# Mutating a minibinder against a predicted Pseudobutyrivibrio acetyltransferase

The target is a predicted acetyltransferase from Pseudobutyrivibrio.

Target sequence: MIYLKEANIEDAKAEYEMFAQMPEDENGFTNPEFGASFDEYVNTILPKKINNSKGLDLPDGFVPQTDFFLWDDDKVVGLFRLRHYLNDFLRENAGHIGYGIRKDSRGNGYATKGLELLLAVGKDIIEEDEFYLSVHKDNKASIKVQMSNGAKIVREDEINYYTRIAKN

Starting binder: MKKRKVTLEEMLEVAKELFKKHGLDEYFSDFERAIRRKHEARKKKNGDDDDEEDAKMVAKLLKKVSPKIYDEFKEYLKQKFNAE

Modelled complex:
């Protein structure tokens, strides 16, 4: 059974195991947890994620954000970050959504299903009238993930497509 | 006043440290990509690197991310390299 679950203390071990397989940066997905110990995750990183989802203890420039883990039964297979609204930087660049799929779980349709689930819950969270996304033009898999979920290209530069998905 | 060149790579390394210091490291990859794209586009059009224009470009985008990071970046430039 594939489902999204917010970052939480009870699942810290399974959440941490996903980050242990992720590089520091991959295709625009930044892994700030890279190199962290489990104790650092449980005592510092995870409480911050939970507080940030409530709009608490936000660093200057950081918008409220909910980190959703994608589960297949008992295994965390990915992470979907949802920003609750956009500042000027996010509006022009990353948008609402960043995600990464655990390396050993790729090629199984998880990214497409995960984005579908995120859009369903996110329509009640985001302040904007539609979801803002971006994707590197040479990242064919991620382009397909967005297009399969109804994305429309509204802008491009030499490197990225910038897309919108209807909130509806 | 005589200024010392600061390379794009040095500026990006400082920016990365500042993003991390201020808890914004999740935003750095998109920031770096945007900067490198603009740098390569200007270099392709003009044929040259221009450290002063790179510094202006980096500072402009930093201001959109965080006024605090922007201010610290400008102070770094003044202290390290006698830059404006």

All structures and binding effects here are inferred by computation, not measured.

## Trial 1: Leu61→Val, Lys68→Glu

Predicted affinity for the binder carrying Leu61→Val and Lys68→Glu falls far below that of the starting design, our first reference. Val61 still touches target Phe89. Glu68 gains a hydrogen bond to the backbone of target Asp60 but brings two negative charges together. Repulsion, the shorter side chain at 61, or both may be responsible.

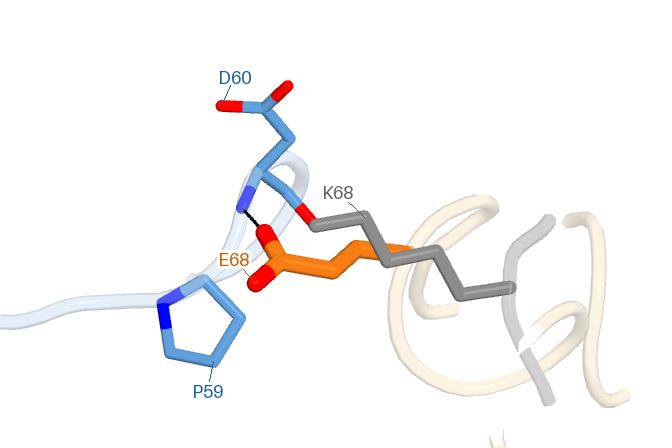
Lys68→Glu near target Pro59 and Asp60, with the old side chain gray, the new one orange and target residues blue. Throughout, dashed lines are the polar contacts of just the one model drawn; the text counts only contacts that most of the models share.

## Trial 2: Leu24→Thr, Asp25→Val, Val65→Glu

Together, Leu24→Thr, Asp25→Val and Val65→Glu likely disfavor complex formation strongly. The variant cannot be placed reliably on the target. In the reference, Leu24 and Val65 rest against target Phe62 and Phe89 respectively, so polar replacements plausibly suit these rings poorly.

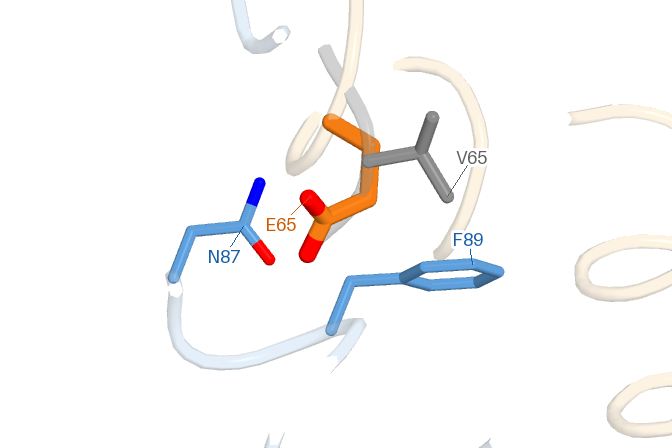
Val65→Glu near target Asn87 and Phe89.

## Trial 3: Arg33→Ser, Leu61→Gln

With Arg33→Ser and Leu61→Gln on the binder, predicted affinity increases relative to the reference. Ser33 gives up arginine's contact with target Ile159. Gln61 still lies against target Phe89, while its amide adds hydrogen bonds to neighboring Glu92 and Asn93, apparently suiting the polar rim of a hydrophobic patch. The binder also shifts, so the credit is hard to assign. Both mutations carry forward.

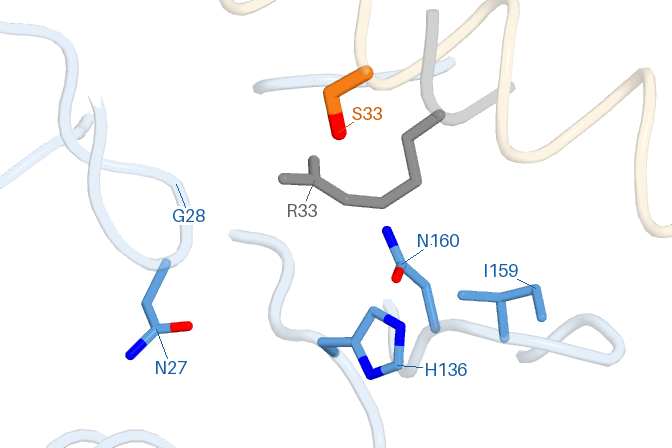
Arg33→Ser near target Ile159 and Asn160.

## Trial 4: Glu26→Asn, Ala41→His

Predicted affinity for the Glu26→Asn, Ala41→His variant stays about the same. Asn26 keeps the contacts with target Gln65 and Arg81 without placing a negative charge near target Asp67. His41 adds a hydrogen bond to target Glu158, but binder Gln61 leaves target Phe89. Gains and losses may cancel, and the reference stands.

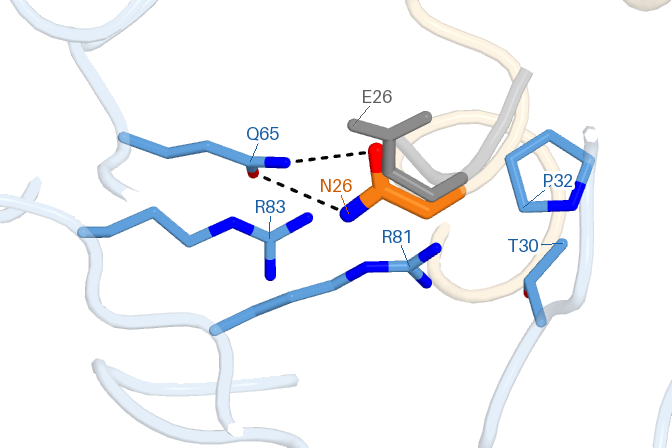
Glu26→Asn near target Gln65 and Arg81.

## Trial 5: Ala41→Tyr, Gln61→Tyr

Ala41→Tyr with Gln61→Tyr likely hinders complex formation severely. No dependable bound structure emerges. The bulky rings may not fit, or the loss of Gln61's hydrogen-bonding amide may matter.

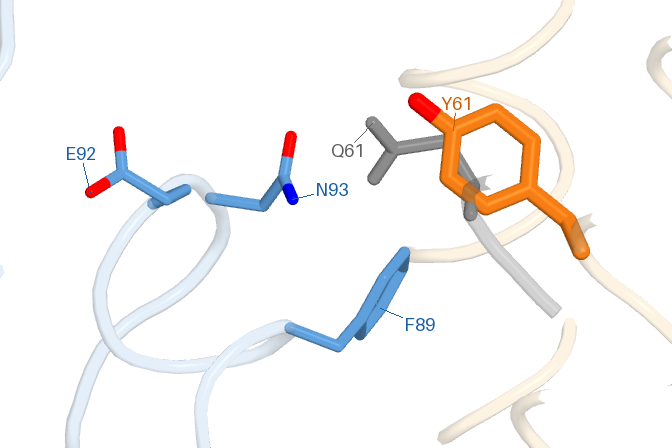
Gln61→Tyr near target Phe89, Glu92 and Asn93.

## Trial 6: Asp30→Ala, Arg37→Ser

With Asp30→Ala and Arg37→Ser, computed affinity rises above the reference. Ala30 loses a salt bridge to target Arg83 but stays against target Ala94. Ser37 hydrogen-bonds to target Asp157 and the Glu158 backbone, and binder Ser33 now bonds to target Asn160. Small polar side chains may fit this target loop well. Both mutations are kept.

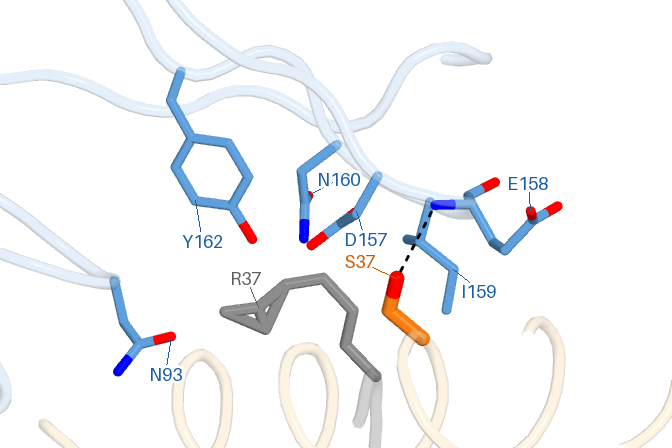
Arg37→Ser near target Asp157, Glu158 and Ile159.

## Trial 7: Leu24→Met, Tyr27→His, Gln61→Ala

Predicted affinity for the Leu24→Met, Tyr27→His, Gln61→Ala variant drops sharply. In a shifted pose, Met24 reaches target Leu58 and Pro59. However, His27 loses tyrosine's contacts with target Phe89, Leu90 and the Val63 backbone, and Ala61 cannot hydrogen-bond to target Glu92 or Asn93. These losses probably outweigh the added packing.

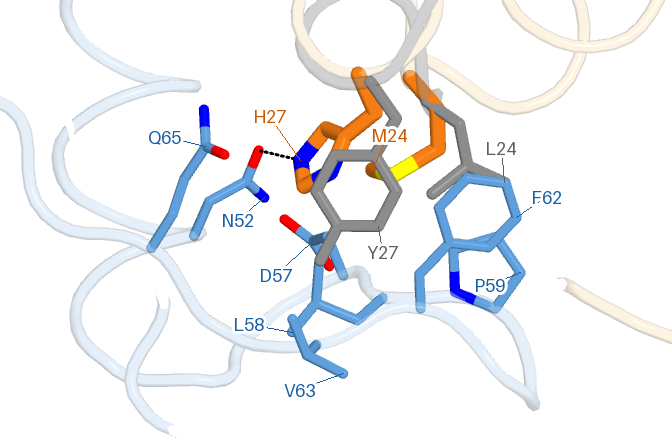
Tyr27→His and Leu24→Met near target Pro59, Phe62 and Val63, with the old binder laid onto the new pose.

## Trial 8: Glu26→Ala, Ser37→Arg, Ser66→Asn

Glu26→Ala, Ser37→Arg and Ser66→Asn together likely disfavor the complex heavily. Ala26 forfeits the salt bridge to target Arg81 and the hydrogen bond to target Gln65. Arg37 pairs with target Asp157, and Asn66 bonds to the backbone of target Asp60. Truncating Glu26 is a plausible cause, though it is not tested alone.

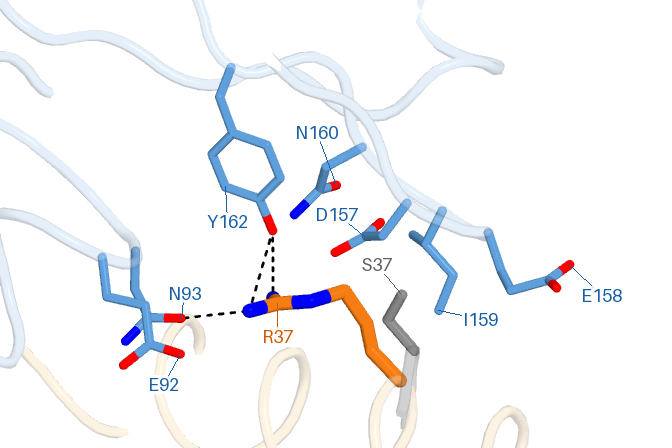
Ser37→Arg near target Asn93, Asp157 and Tyr162.

## Trial 9: Leu24→Val, Phe31→Arg, Lys64→Glu

With Leu24→Val, Phe31→Arg and Lys64→Glu, expected affinity is far below the reference. The bound arrangement is uncertain, so we reason from the old contacts. Arg31 puts a charge where a ring meets target Phe89, Glu64 could repel lysine's partner, target Glu92, and Val24 has less reach toward target Phe62.

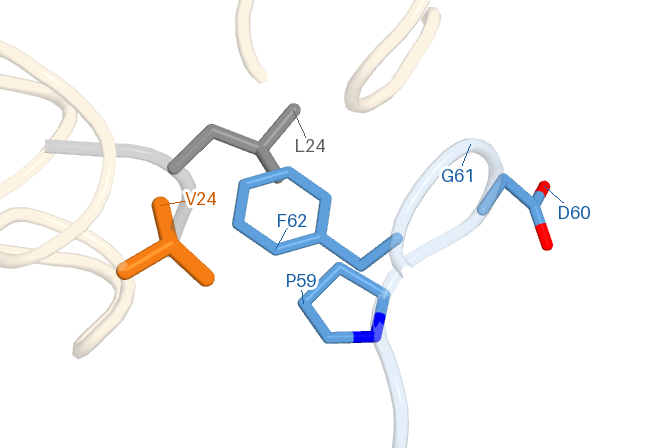
Leu24→Val near target Gly61 and Phe62.

## Trial 10: Asp25→Val, Tyr27→Phe

Predicted affinity for the Asp25→Val, Tyr27→Phe variant goes down. Val25 still touches target Pro32. Phe27 preserves the ring's packing but lacks the hydroxyl that bonds to the backbone of target Val63. That bond may matter, although binder Lys38 and Gln61 also lose their links to target Glu92.

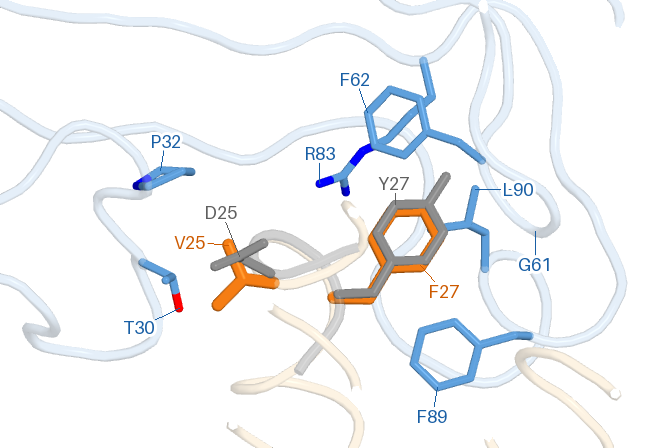
Tyr27→Phe and Asp25→Val near target Pro32, Phe62 and Phe89.

## Trial 11: Asp25→Glu, Ser29→Gly, Ala30→Ser

Asp25→Glu, Ser29→Gly and Ala30→Ser likely leave complex formation essentially unaffected. Glu25 and Ser30 retain the contacts with target Pro32 and Ala94 respectively, while Gly29 only grazes the target. Little changes, and the reference stays.

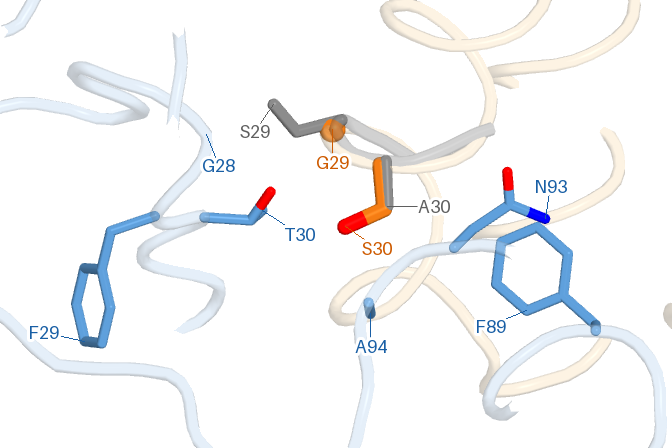
Ala30→Ser and Ser29→Gly near target Gly28, Thr30 and Ala94.

## Trial 12: Lys64→Ile, Lys68→Arg

With Lys64→Ile and Lys68→Arg, modelled affinity roughly matches the reference. Ile64 trades a salt bridge with target Glu92 for contact with target Asp88, perhaps an even exchange. Arg68, like lysine, hardly reaches target Asp60. Neither mutation is adopted here.

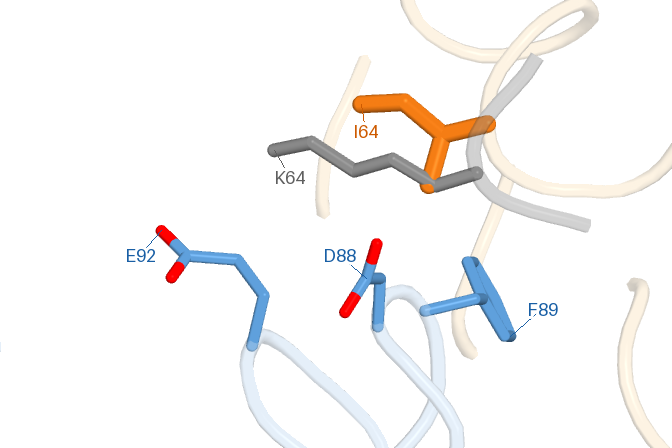
Lys64→Ile near target Asp88, Phe89 and Glu92.

## Trial 13: Ala30→Leu, Val65→Ile, Lys68→Arg

Predicted affinity for the Ala30→Leu, Val65→Ile, Lys68→Arg variant goes up. The binder shifts, with Leu30 reaching target Arg83 and Phe89 as well as Ala94, and Ile65 spanning target Phe62 and Phe89. Arg68 makes no lasting contact, so fuller hydrophobic packing is the likelier explanation. All three mutations enter the reference.

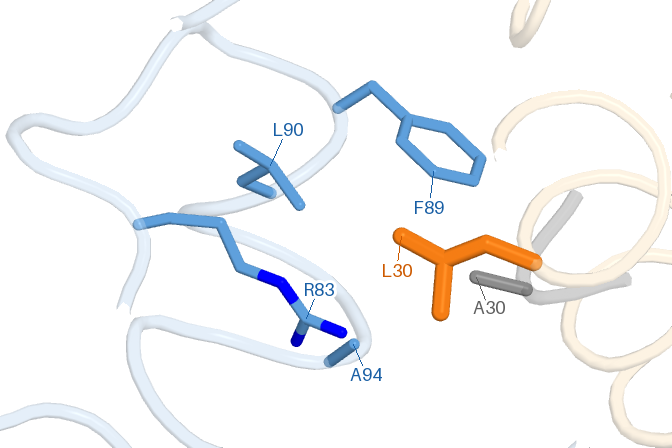
Ala30→Leu near target Arg83, Phe89 and Ala94, with the old binder laid onto the new pose.

## Trial 14: Phe31→Leu, Gln61→Asn

Phe31→Leu with Gln61→Asn likely disfavors complex formation. Both new residues still touch target Phe89, but Asn61, one methylene shorter, misses the hydrogen bonds to target Glu92 and Asn93. Lost reach, the lost aromatic ring, or both could explain the decline.

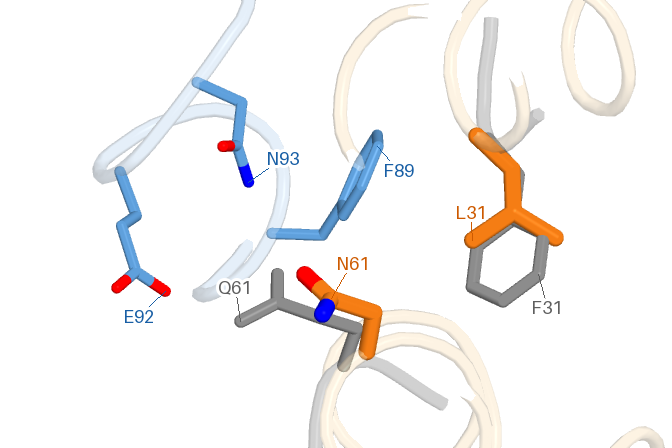
Gln61→Asn and Phe31→Leu near target Phe89, Glu92 and Asn93.

## Trial 15: Lys16→Arg, Ser29→Gly

With Lys16→Arg and Ser29→Gly, computed affinity is about level with the reference, which stands. Neither side chain at 16 engages the target steadily. Gly29 loses most of serine's contact with target Thr30, suggesting that it contributes little.

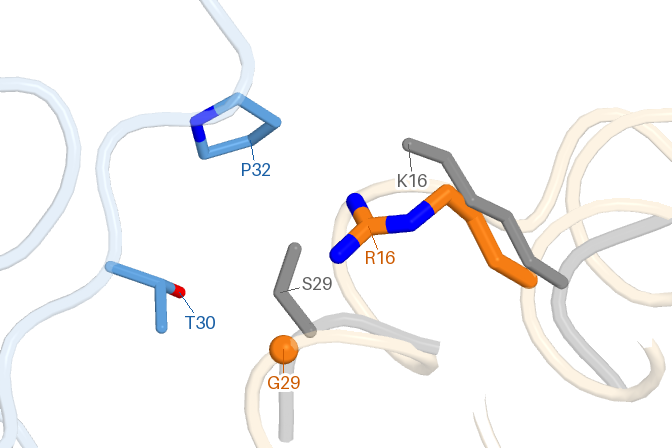
Ser29→Gly and Lys16→Arg, shown with target Thr30 and Pro32.

## Trial 16: Lys16→Arg, Asp25→Glu

Predicted affinity for the Lys16→Arg, Asp25→Glu variant stays about the same, and neither mutation is kept. Arg16 again finds no steady partner. Glu25 gains a salt bridge to target Lys48, perhaps offset by binder Glu26 losing its packing against target Arg81.

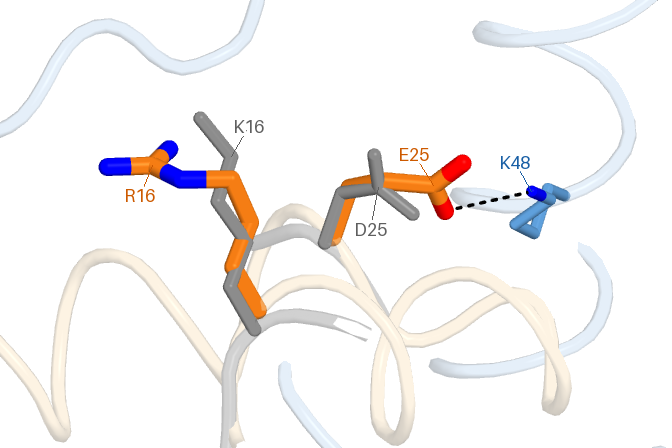
Asp25→Glu and Lys16→Arg, shown with target Lys48.

## What this target wants from a binder

The best design comes from trial 13 and is predicted to bind far better than the start, with a confidently modelled interface. It carries Asp30→Leu, Arg33→Ser, Arg37→Ser, Leu61→Gln, Val65→Ile and Lys68→Arg.

Final binder: MKKRKVTLEEMLEVAKELFKKHGLDEYFSLFESAIRSKHEARKKKNGDDDDEEDAKMVAKQLKKISPRIYDEFKEYLKQKFNAE

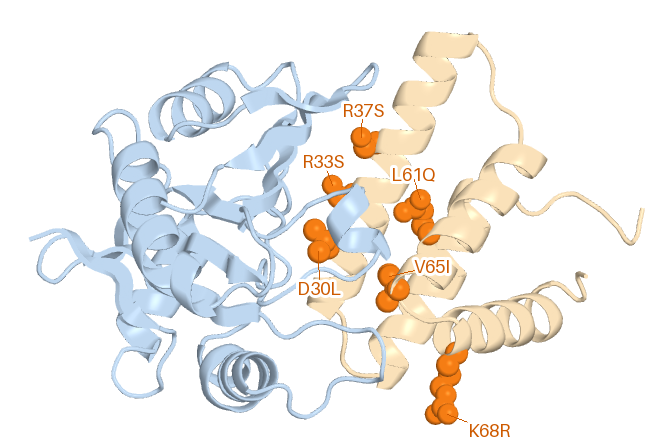
The whole final complex, with the target pale blue, the binder pale orange and side chains that differ from the start as orange spheres.

Because every trial combines mutations, preferences at single positions are inferences. The predictions favor hydrophobic cover for target Phe62 and Phe89, supplied by binder Leu24, Tyr27, Leu30, Phe31 and Ile65.

Around this core, they favor polar groups with suitable reach. Binder Tyr27 bonds to the backbone of target Val63, Gln61 to target Glu92 and Asn93, and Glu26 to target Gln65 and Arg81, though asparagine appears tolerated at 26. Serine replaces arginine at binder positions 33 and 37 in favored designs, while positions 16 and 29 seem permissive.

The predictions argue against charged residues at binder positions 31 and 65, glutamate at 64 or 68 beside the target's acids, and shorter side chains at 24. They also discourage stripping the polar groups from 26 and 27, or replacing Gln61 with something shorter or bulkier.